# A nanobody against a Pseudomonas helix-turn-helix regulator

How does a binder hold a surface that mixes exposed backbone, charged side chains and nonpolar patches? Polar groups that give up water need new hydrogen-bond partners, while hydrocarbon surfaces need a close fit. Our target, a helix-turn-helix transcriptional regulator from Pseudomonas, poses both problems at one site, and the binder is a 123-residue nanobody. Every effect on binding described here is calculated, as is every structure; none is measured.

Target sequence: MNGATSVPTSETNDFAGDIEFIRLREVKRITGMGTTYIYEKMKTGDFPGQIKLGPRAVAWIKAEVLAWAMKQVARTRGATLAEHPEQLTRLE

Starting nanobody: QVQLQESGGGLVQAGSSLRLACAATGSIFGRYRLGWYRQAPGKQRGMVAIIGNYGVAFYADSVKGRFTISRDNAKNTVYLQMNSLKPEDTATYYCHASRGIYVGGSYETYEYWGQGTQVTVSS

Computed backbone of the complex, before any changes:
Amino acid sequence: MNGATSVPTSETNDFAGDIEFIRLREVKRITGMGTTYIYEKMKTGDFPGQIKLGPRAVAWIKAEVLAWAMKQVARTRGATLAEHPEQLTRLE
Amino acid sequence: QVQLQESGGGLVQAGSSLRLACAATGSIFGRYRLGWYRQAPGKQRGMVAIIGNYGVAFYADSVKGRFTISRDNAKNTVYLQMNSLKPEDTATYYCHASRGIYVGGSYETYEYWGQGTQVTVSS
């Protein structure tokens, strides 16, 4: 890519400050789920999908995994998803 | 096979709003990461916004605070609400859907693109 012609230096830099990638170990730590269960949930659409970072490298977006976890807390307590506003921050 | 069809583009004045919609044919939406990309003449296609299968959205810095992506899985539709439009937002806007699946230990990515809808913002 010749970044000097028409496109800013990298489209991925628009996301660098907003996106944190985590691997399976951290996903397990956050969710308490095992490997098989995580992949089964991904298969049915009940868990965030991975992003491919390279030929042999995949990761999850941390914010997506945390949002999933927040929904599990809300569901367990009977809280409405309407109290899960767009203002959900990375620090919840 | 999935086909994506964008709508809602047009010619508007700076400061105006538009809402783009992208409808899918076929059964797909709950498992896909969805997005909007744009391409101005002579430039490469760039990401505008993406929304994961679990509802978390990300935006290019240039549109943050002005654009909102949302999805309605029951209608197989993704939206882009574009407020406070500027001439530099002029581009063809493309809907994108992608999903990864493990096949035999290998992670395969499937993706689909719409044909695009033109947004032109005059000063």

Residues are numbered sequentially along each chain, without an antibody numbering scheme. Mutations are always in the binder, and each step is compared with the incumbent, the best design so far.

## CDR1 and CDR2 around the target's E64

Step 1 combines R33Y and A57Y, and the pair is predicted to be damaging. In the starting design, binder R33 forms a salt bridge with target E64, hydrogen-bonds to the G49 backbone and lies against I51. Binder A57 has no stable contact. Tyrosine cannot supply arginine's charge, a plausible cause, but the variant cannot be placed reliably on the target. Both mutations are dropped.

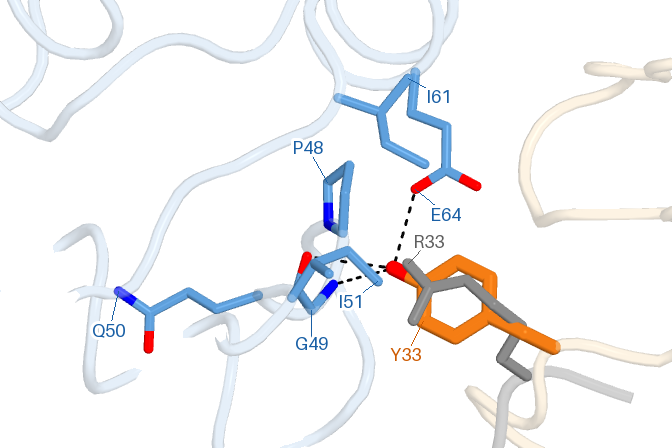
R33Y near target G49, I51 and E64, with the old side chain gray, the new one orange and target residues blue. In every panel, a dashed line is a polar contact in that particular model; some don't hold up in repeat predictions, and the text doesn't count them.

With N53M and V56K in step 2, the modelled interaction gets weaker. Binder N53 had hydrogen-bonded to the backbone of target F47, which methionine's side chain cannot do as a donor. Binder V56 had rested against target A63 and E64, where lysine may be too long despite its complementary charge. The binding geometry is uncertain, and the incumbent stands.

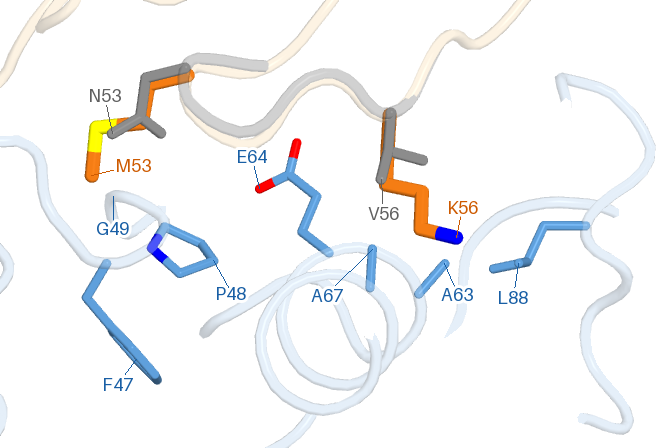
N53M and V56K, laid onto the earlier design's pose, near target F47, A63 and E64.

Step 3, R33Q with A57S, is predicted to be harmful. Glutamine can donate hydrogen bonds, but it is shorter than arginine and cannot form the salt bridge to target E64. Again no trustworthy arrangement emerges, and the accompanying serine prevents us from blaming position 33 alone. We keep the starting design.

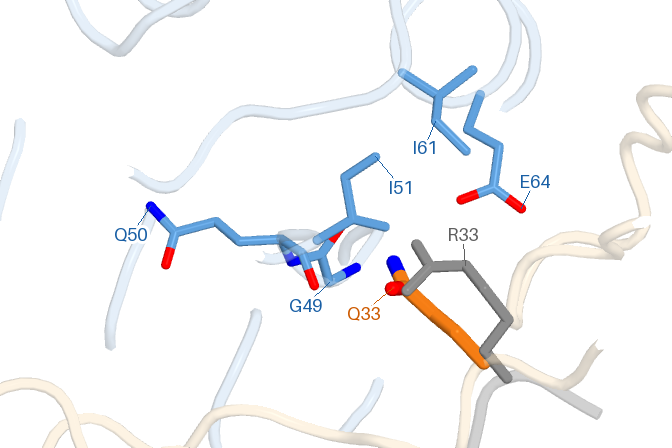
R33Q beside target G49, I51 and E64.

## Binder positions 58 and 102

In step 4, F58D and Y102F together are predicted to be damaging, and both are discarded. Binder F58 had covered target D18, I19 and I61, while binder Y102 had leaned on target Y39. Aspartate would bring a negative charge beside an acid and nonpolar side chains. That looks more disruptive than removing a hydroxyl at 102, though the model is too uncertain to confirm it.

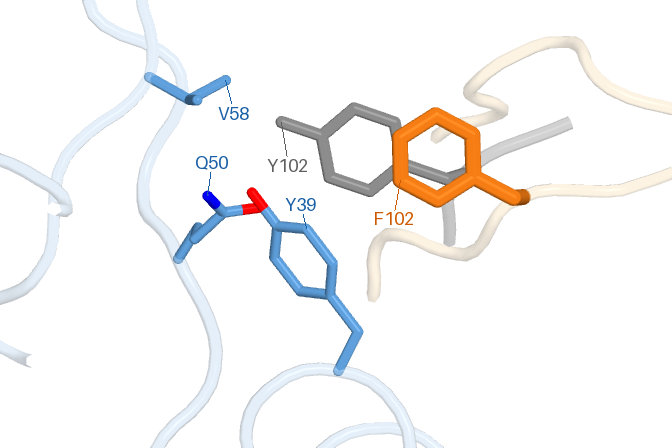
Y102F, laid onto the earlier design's pose, near target Y39, Q50 and V58.

Step 5 makes F58W and Y102E, and the modelled interaction gets much stronger. The binder shifts, and its W58 retains target I19 and I61, leaves D18 and reaches F15 and E64. Binder E102 still lies against target Y39 but now hydrogen-bonds to it, and its backbone bonds to target Q50. Binder R33 also gains packing with target F15 and E64. Broader ring coverage and new polar pairing could both contribute. This becomes the incumbent.

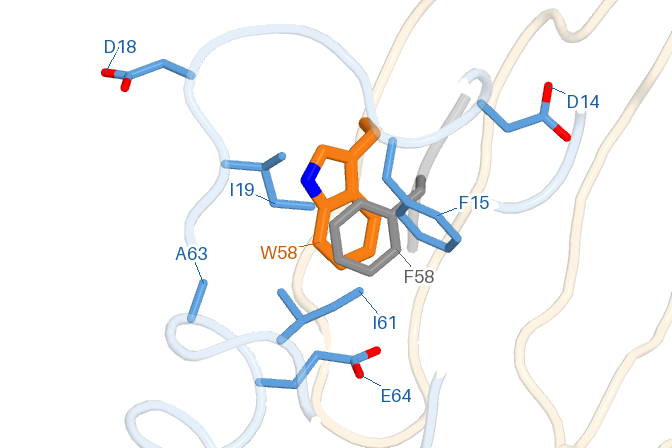
F58W among target F15, I19, I61 and E64.

Step 6 tests the reversal W58F alone, which is predicted to be harmful. Phenylalanine keeps target I19 and I61 but loses F15 and E64. As the binder moves, its M47 picks up target F15, but its R33 loses packing there and at E64, along with a bond to the target's Q50 backbone. The larger ring apparently helps seat its neighbours too. W58 stays.

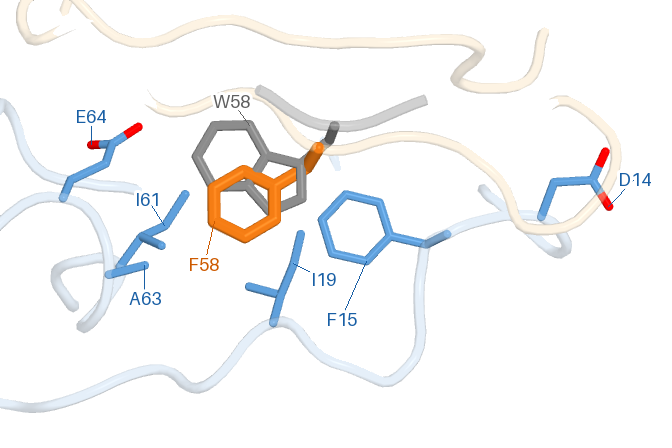
W58F near target F15, I19, I61 and E64.

## The target's G45 to G49 loop and adjoining patch

N53Q, in step 7, is predicted to be advantageous and is carried forward. In the incumbent's shifted position, binder N53 only grazes target G45, F47 and P48. Glutamine carries the same amide one methylene farther out, and it hydrogen-bonds to the backbone of target F47 and G49. The added reach seems to outweigh some lost packing at target D14 and F15.

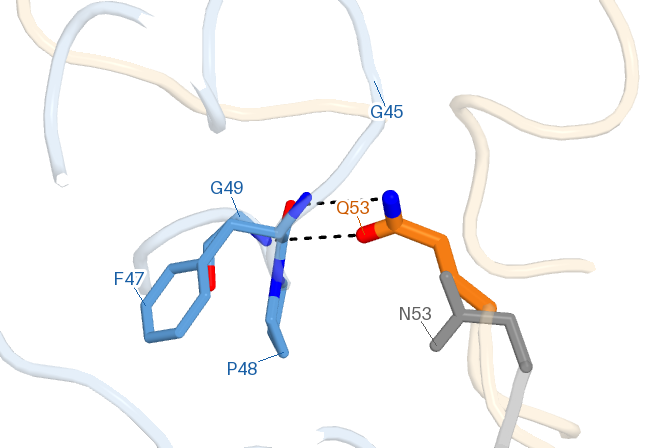
N53Q beside target G45, F47, P48 and G49.

Step 8 pairs R33I with W58F, and the modelled interaction gets far weaker. Binder I33 still touches target I51 but gives up the E64 salt bridge and the G49 backbone bond. Binder F58 trades target F15 and E64 for D18 and I19. The complex rearranges, and although new contacts appear, binder Y54 and R99 lose backbone bonds to target D46 and K43, respectively. Neither mutation is kept.

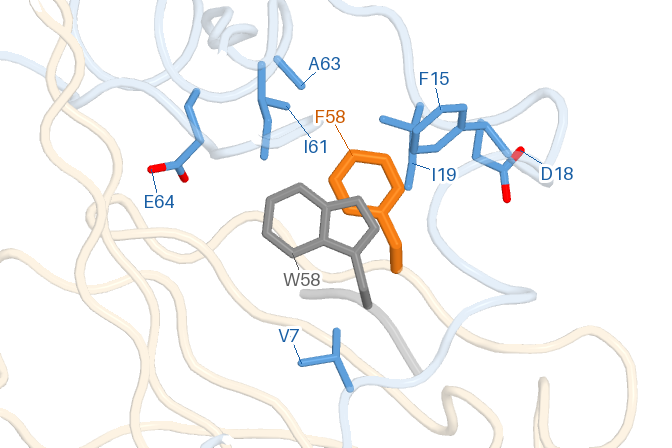
W58F with target F15, D18, I19, I61 and E64.

Step 9 applies W58F alone to the same incumbent, and it is predicted to be damaging. The smaller ring again loses target F15 and E64, and binder R33 loses its packing against E64. We keep tryptophan. The penalty is milder than in step 8, suggesting that R33I carries a cost of its own, at least alongside F58.

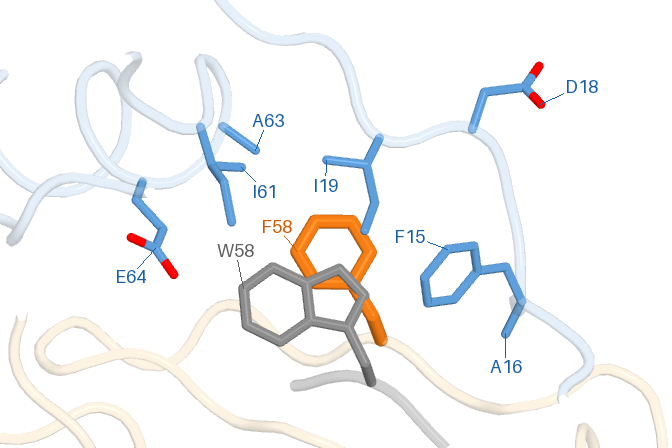
W58F near target F15, I19 and I61.

## Aromatic and acidic side chains in CDR3 and CDR2

For step 10, E102Y with Y107F, the prediction is a harmful effect. Binder Y102 touches target Q50 and V58 but lacks glutamate's bond to Y39 and the backbone bond to Q50. Binder F107 keeps most of tyrosine's packing, yet loses target I51 and the hydrogen bond to the Q50 backbone. Binder G100 also loses its backbone pairing with target Q50. Packing alone seems a poor substitute here, and the incumbent remains.

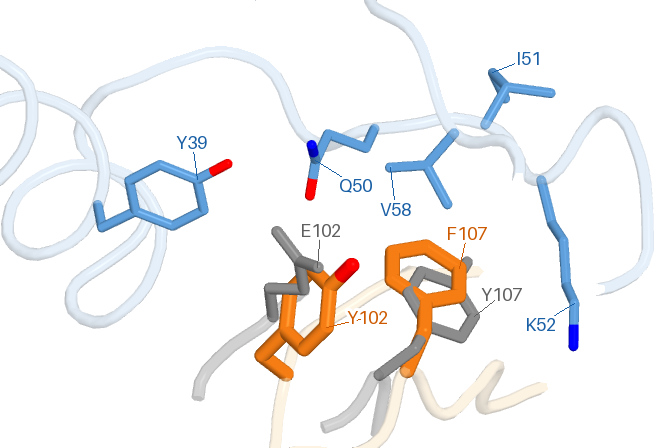
Y107F and E102Y around target Y39, Q50, I51, K52 and V58.

Step 11 introduces Y54F and A57E, a combination predicted to be helpful, and both enter the incumbent. Binder Y54 had hydrogen-bonded to the backbone of target G45, D46 and F47. Phenylalanine gives up those bonds, keeps the packing against target F47, P48, A67, W68 and K71, and adds D46. With a shift of the binder, its R33 regains target F15 and its Q53 meets P48. Position 57 has no stable contact before or after. A better seated ring is one possible reading, but the contacts do not settle which mutation helps.

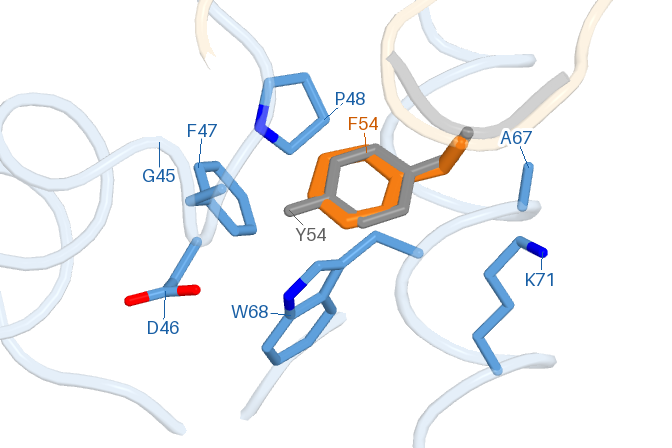
Y54F among target D46, F47, P48, A67, W68 and K71.

When step 12 makes E102Y alone, the modelled interaction gets weaker. Binder E102 had hydrogen-bonded to target Y39 and Q50 and nestled against both and V58. Tyrosine retains only the backbone bond to Q50, and binder Y107 loses target I51. A flexible hydrogen-bond acceptor appears to fit better than a rigid ring, so E102 stays.

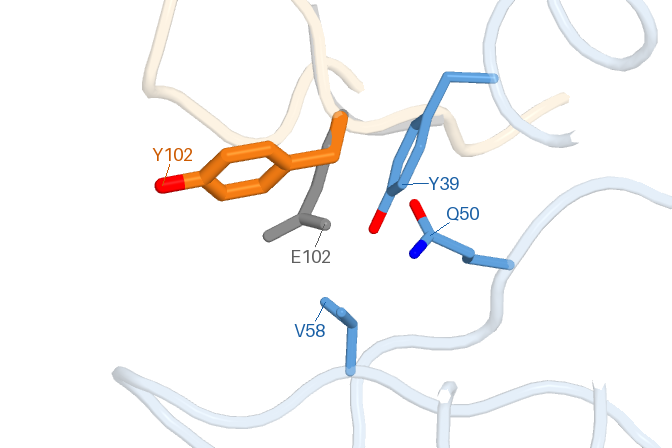
E102Y near target Y39, Q50 and V58.

W58F and T109E, in step 13, are predicted to be strongly damaging and are set aside. Binder E109 finds a hydrogen bond to target S6, where threonine had no lasting partner. However, the binder shifts, and both position 58 and binder R33 lose packing with target F15 and E64. The drop exceeds those seen with W58F alone, but the incumbent has changed, so the share due to T109E is unclear.

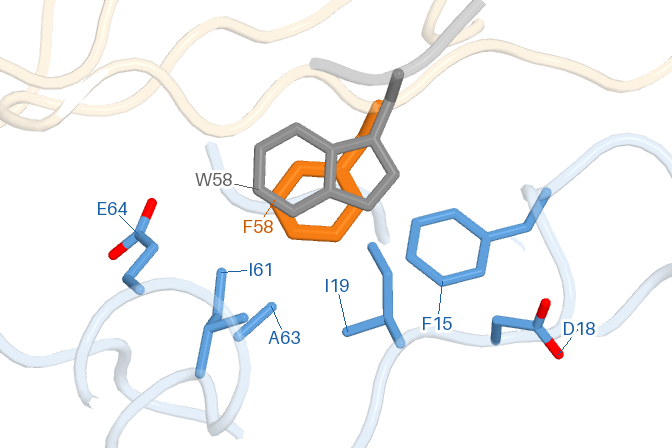
W58F beside target F15, I19, I61 and E64.

## Contacts from the target's F15 to its K52 strand

Step 14 makes I50L and I101V, which together are predicted to be harmful. Binder L50 keeps target F15 but loses D14, and the shorter binder V101 keeps target M42 but loses K43. Binder E102 also slips off target V58, while binder R31 gains a bond to the target's T44 backbone. Even conservative changes in branching and length can evidently loosen a fit. Both isoleucines are retained.

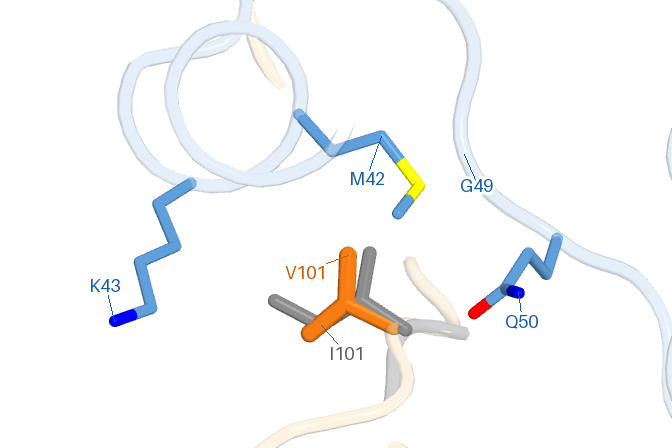
I101V near target M42 and K43.

With Q53M and V56N in step 15, the modelled interaction becomes much weaker. Binder M53 touches target G45 and P48 but forfeits the backbone bonds to F47 and G49. Binder N56 stays against target E64 and replaces packing on A63 with a bond to its backbone. Farther away, binder W58 loses target I61, and binder E102 loses side-chain contact with Q50. Losing the amide at 53 is a likely contributor, though it is not isolated. The incumbent holds.

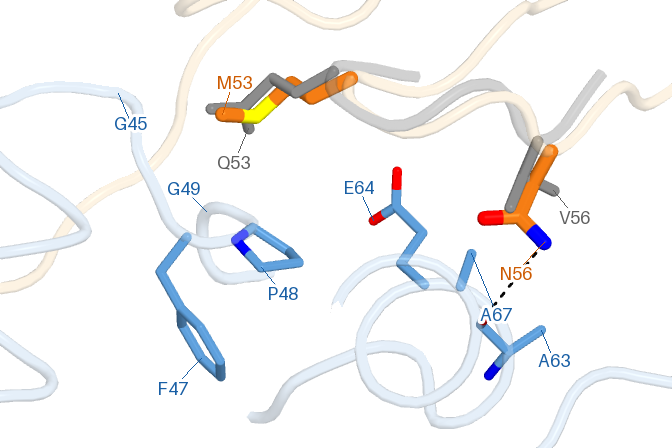
Q53M and V56N near target F47, P48, G49, A63 and E64.

Step 16 is the single mutation Y107G, predicted to be severely damaging. Binder Y107 had hydrogen-bonded to the backbone of target Q50 and K52 and spread across Q50, I51, K52 and V58. Glycine maintains none of this. Binder R99, I101 and E102 lose contacts too, suggesting that the tyrosine braces CDR3 as a whole. It stays.

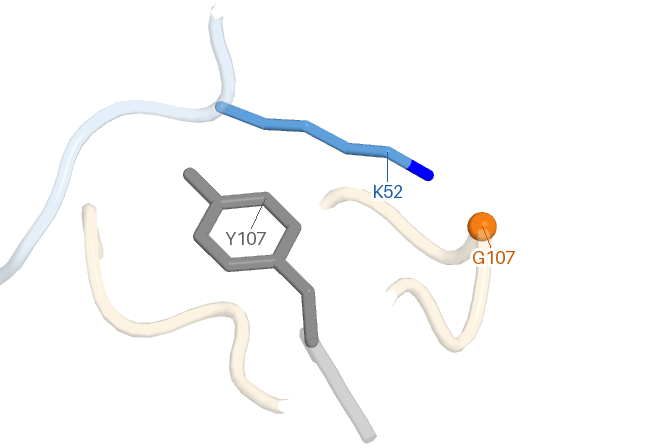
Y107G near target K52, with the old binder laid onto the new pose.

In step 17, G52N with Y107V is predicted to be very harmful, and neither is adopted. Binder G52 had only brushed target E64, and asparagine may crowd that spot. Valine has neither the reach nor the hydroxyl of the tyrosine that lay along target Q50 to K52. These remain inferences, because the variant has no dependable placement.

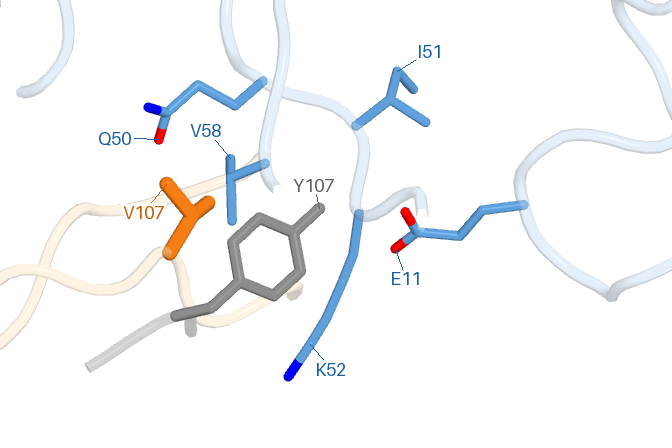
Y107V, laid onto the earlier design's pose, near target Q50, I51, K52 and V58.

## The interface as a whole

The best design is the incumbent from step 11, carrying N53Q, Y54F, A57E, F58W and Y102E. Its interface is modelled with confidence, and its predicted interaction is much stronger than that of the start.

Final nanobody: QVQLQESGGGLVQAGSSLRLACAATGSIFGRYRLGWYRQAPGKQRGMVAIIGQFGVEWYADSVKGRFTISRDNAKNTVYLQMNSLKPEDTATYYCHASRGIEVGGSYETYEYWGQGTQVTVSS

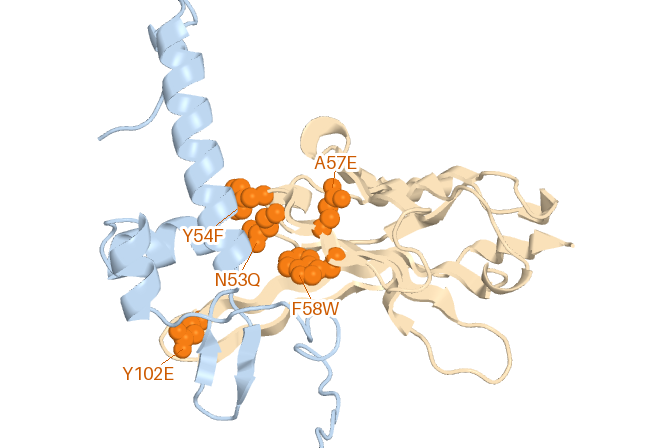
The final complex, with the target pale blue, the binder pale orange and side chains that differ from the start as orange spheres.

The predictions favor a large aromatic at binder position 58, where tryptophan spans target F15, I19, I61 and E64. They favor glutamine at 53 to reach the backbone of target F47 and G49, glutamate at 102 to pair with target Y39 and Q50, and tyrosine at 107 to pack and hydrogen-bond along target Q50 to K52. Single mutations support each of these choices.

Evidence from paired mutations favors arginine at binder position 33, opposite target E64, along with isoleucines at 50 and 101, valine at 56 and glycine at 52. Phenylalanine suits position 54, against target P48 and W68, although its benefit cannot be separated from that of A57E.

The changes to avoid, by these predictions, are shrinking the rings at binder positions 58 and 107, removing the positive charge at 33, and replacing the polar side chains at 53 and 102 with methionine or an aromatic, respectively.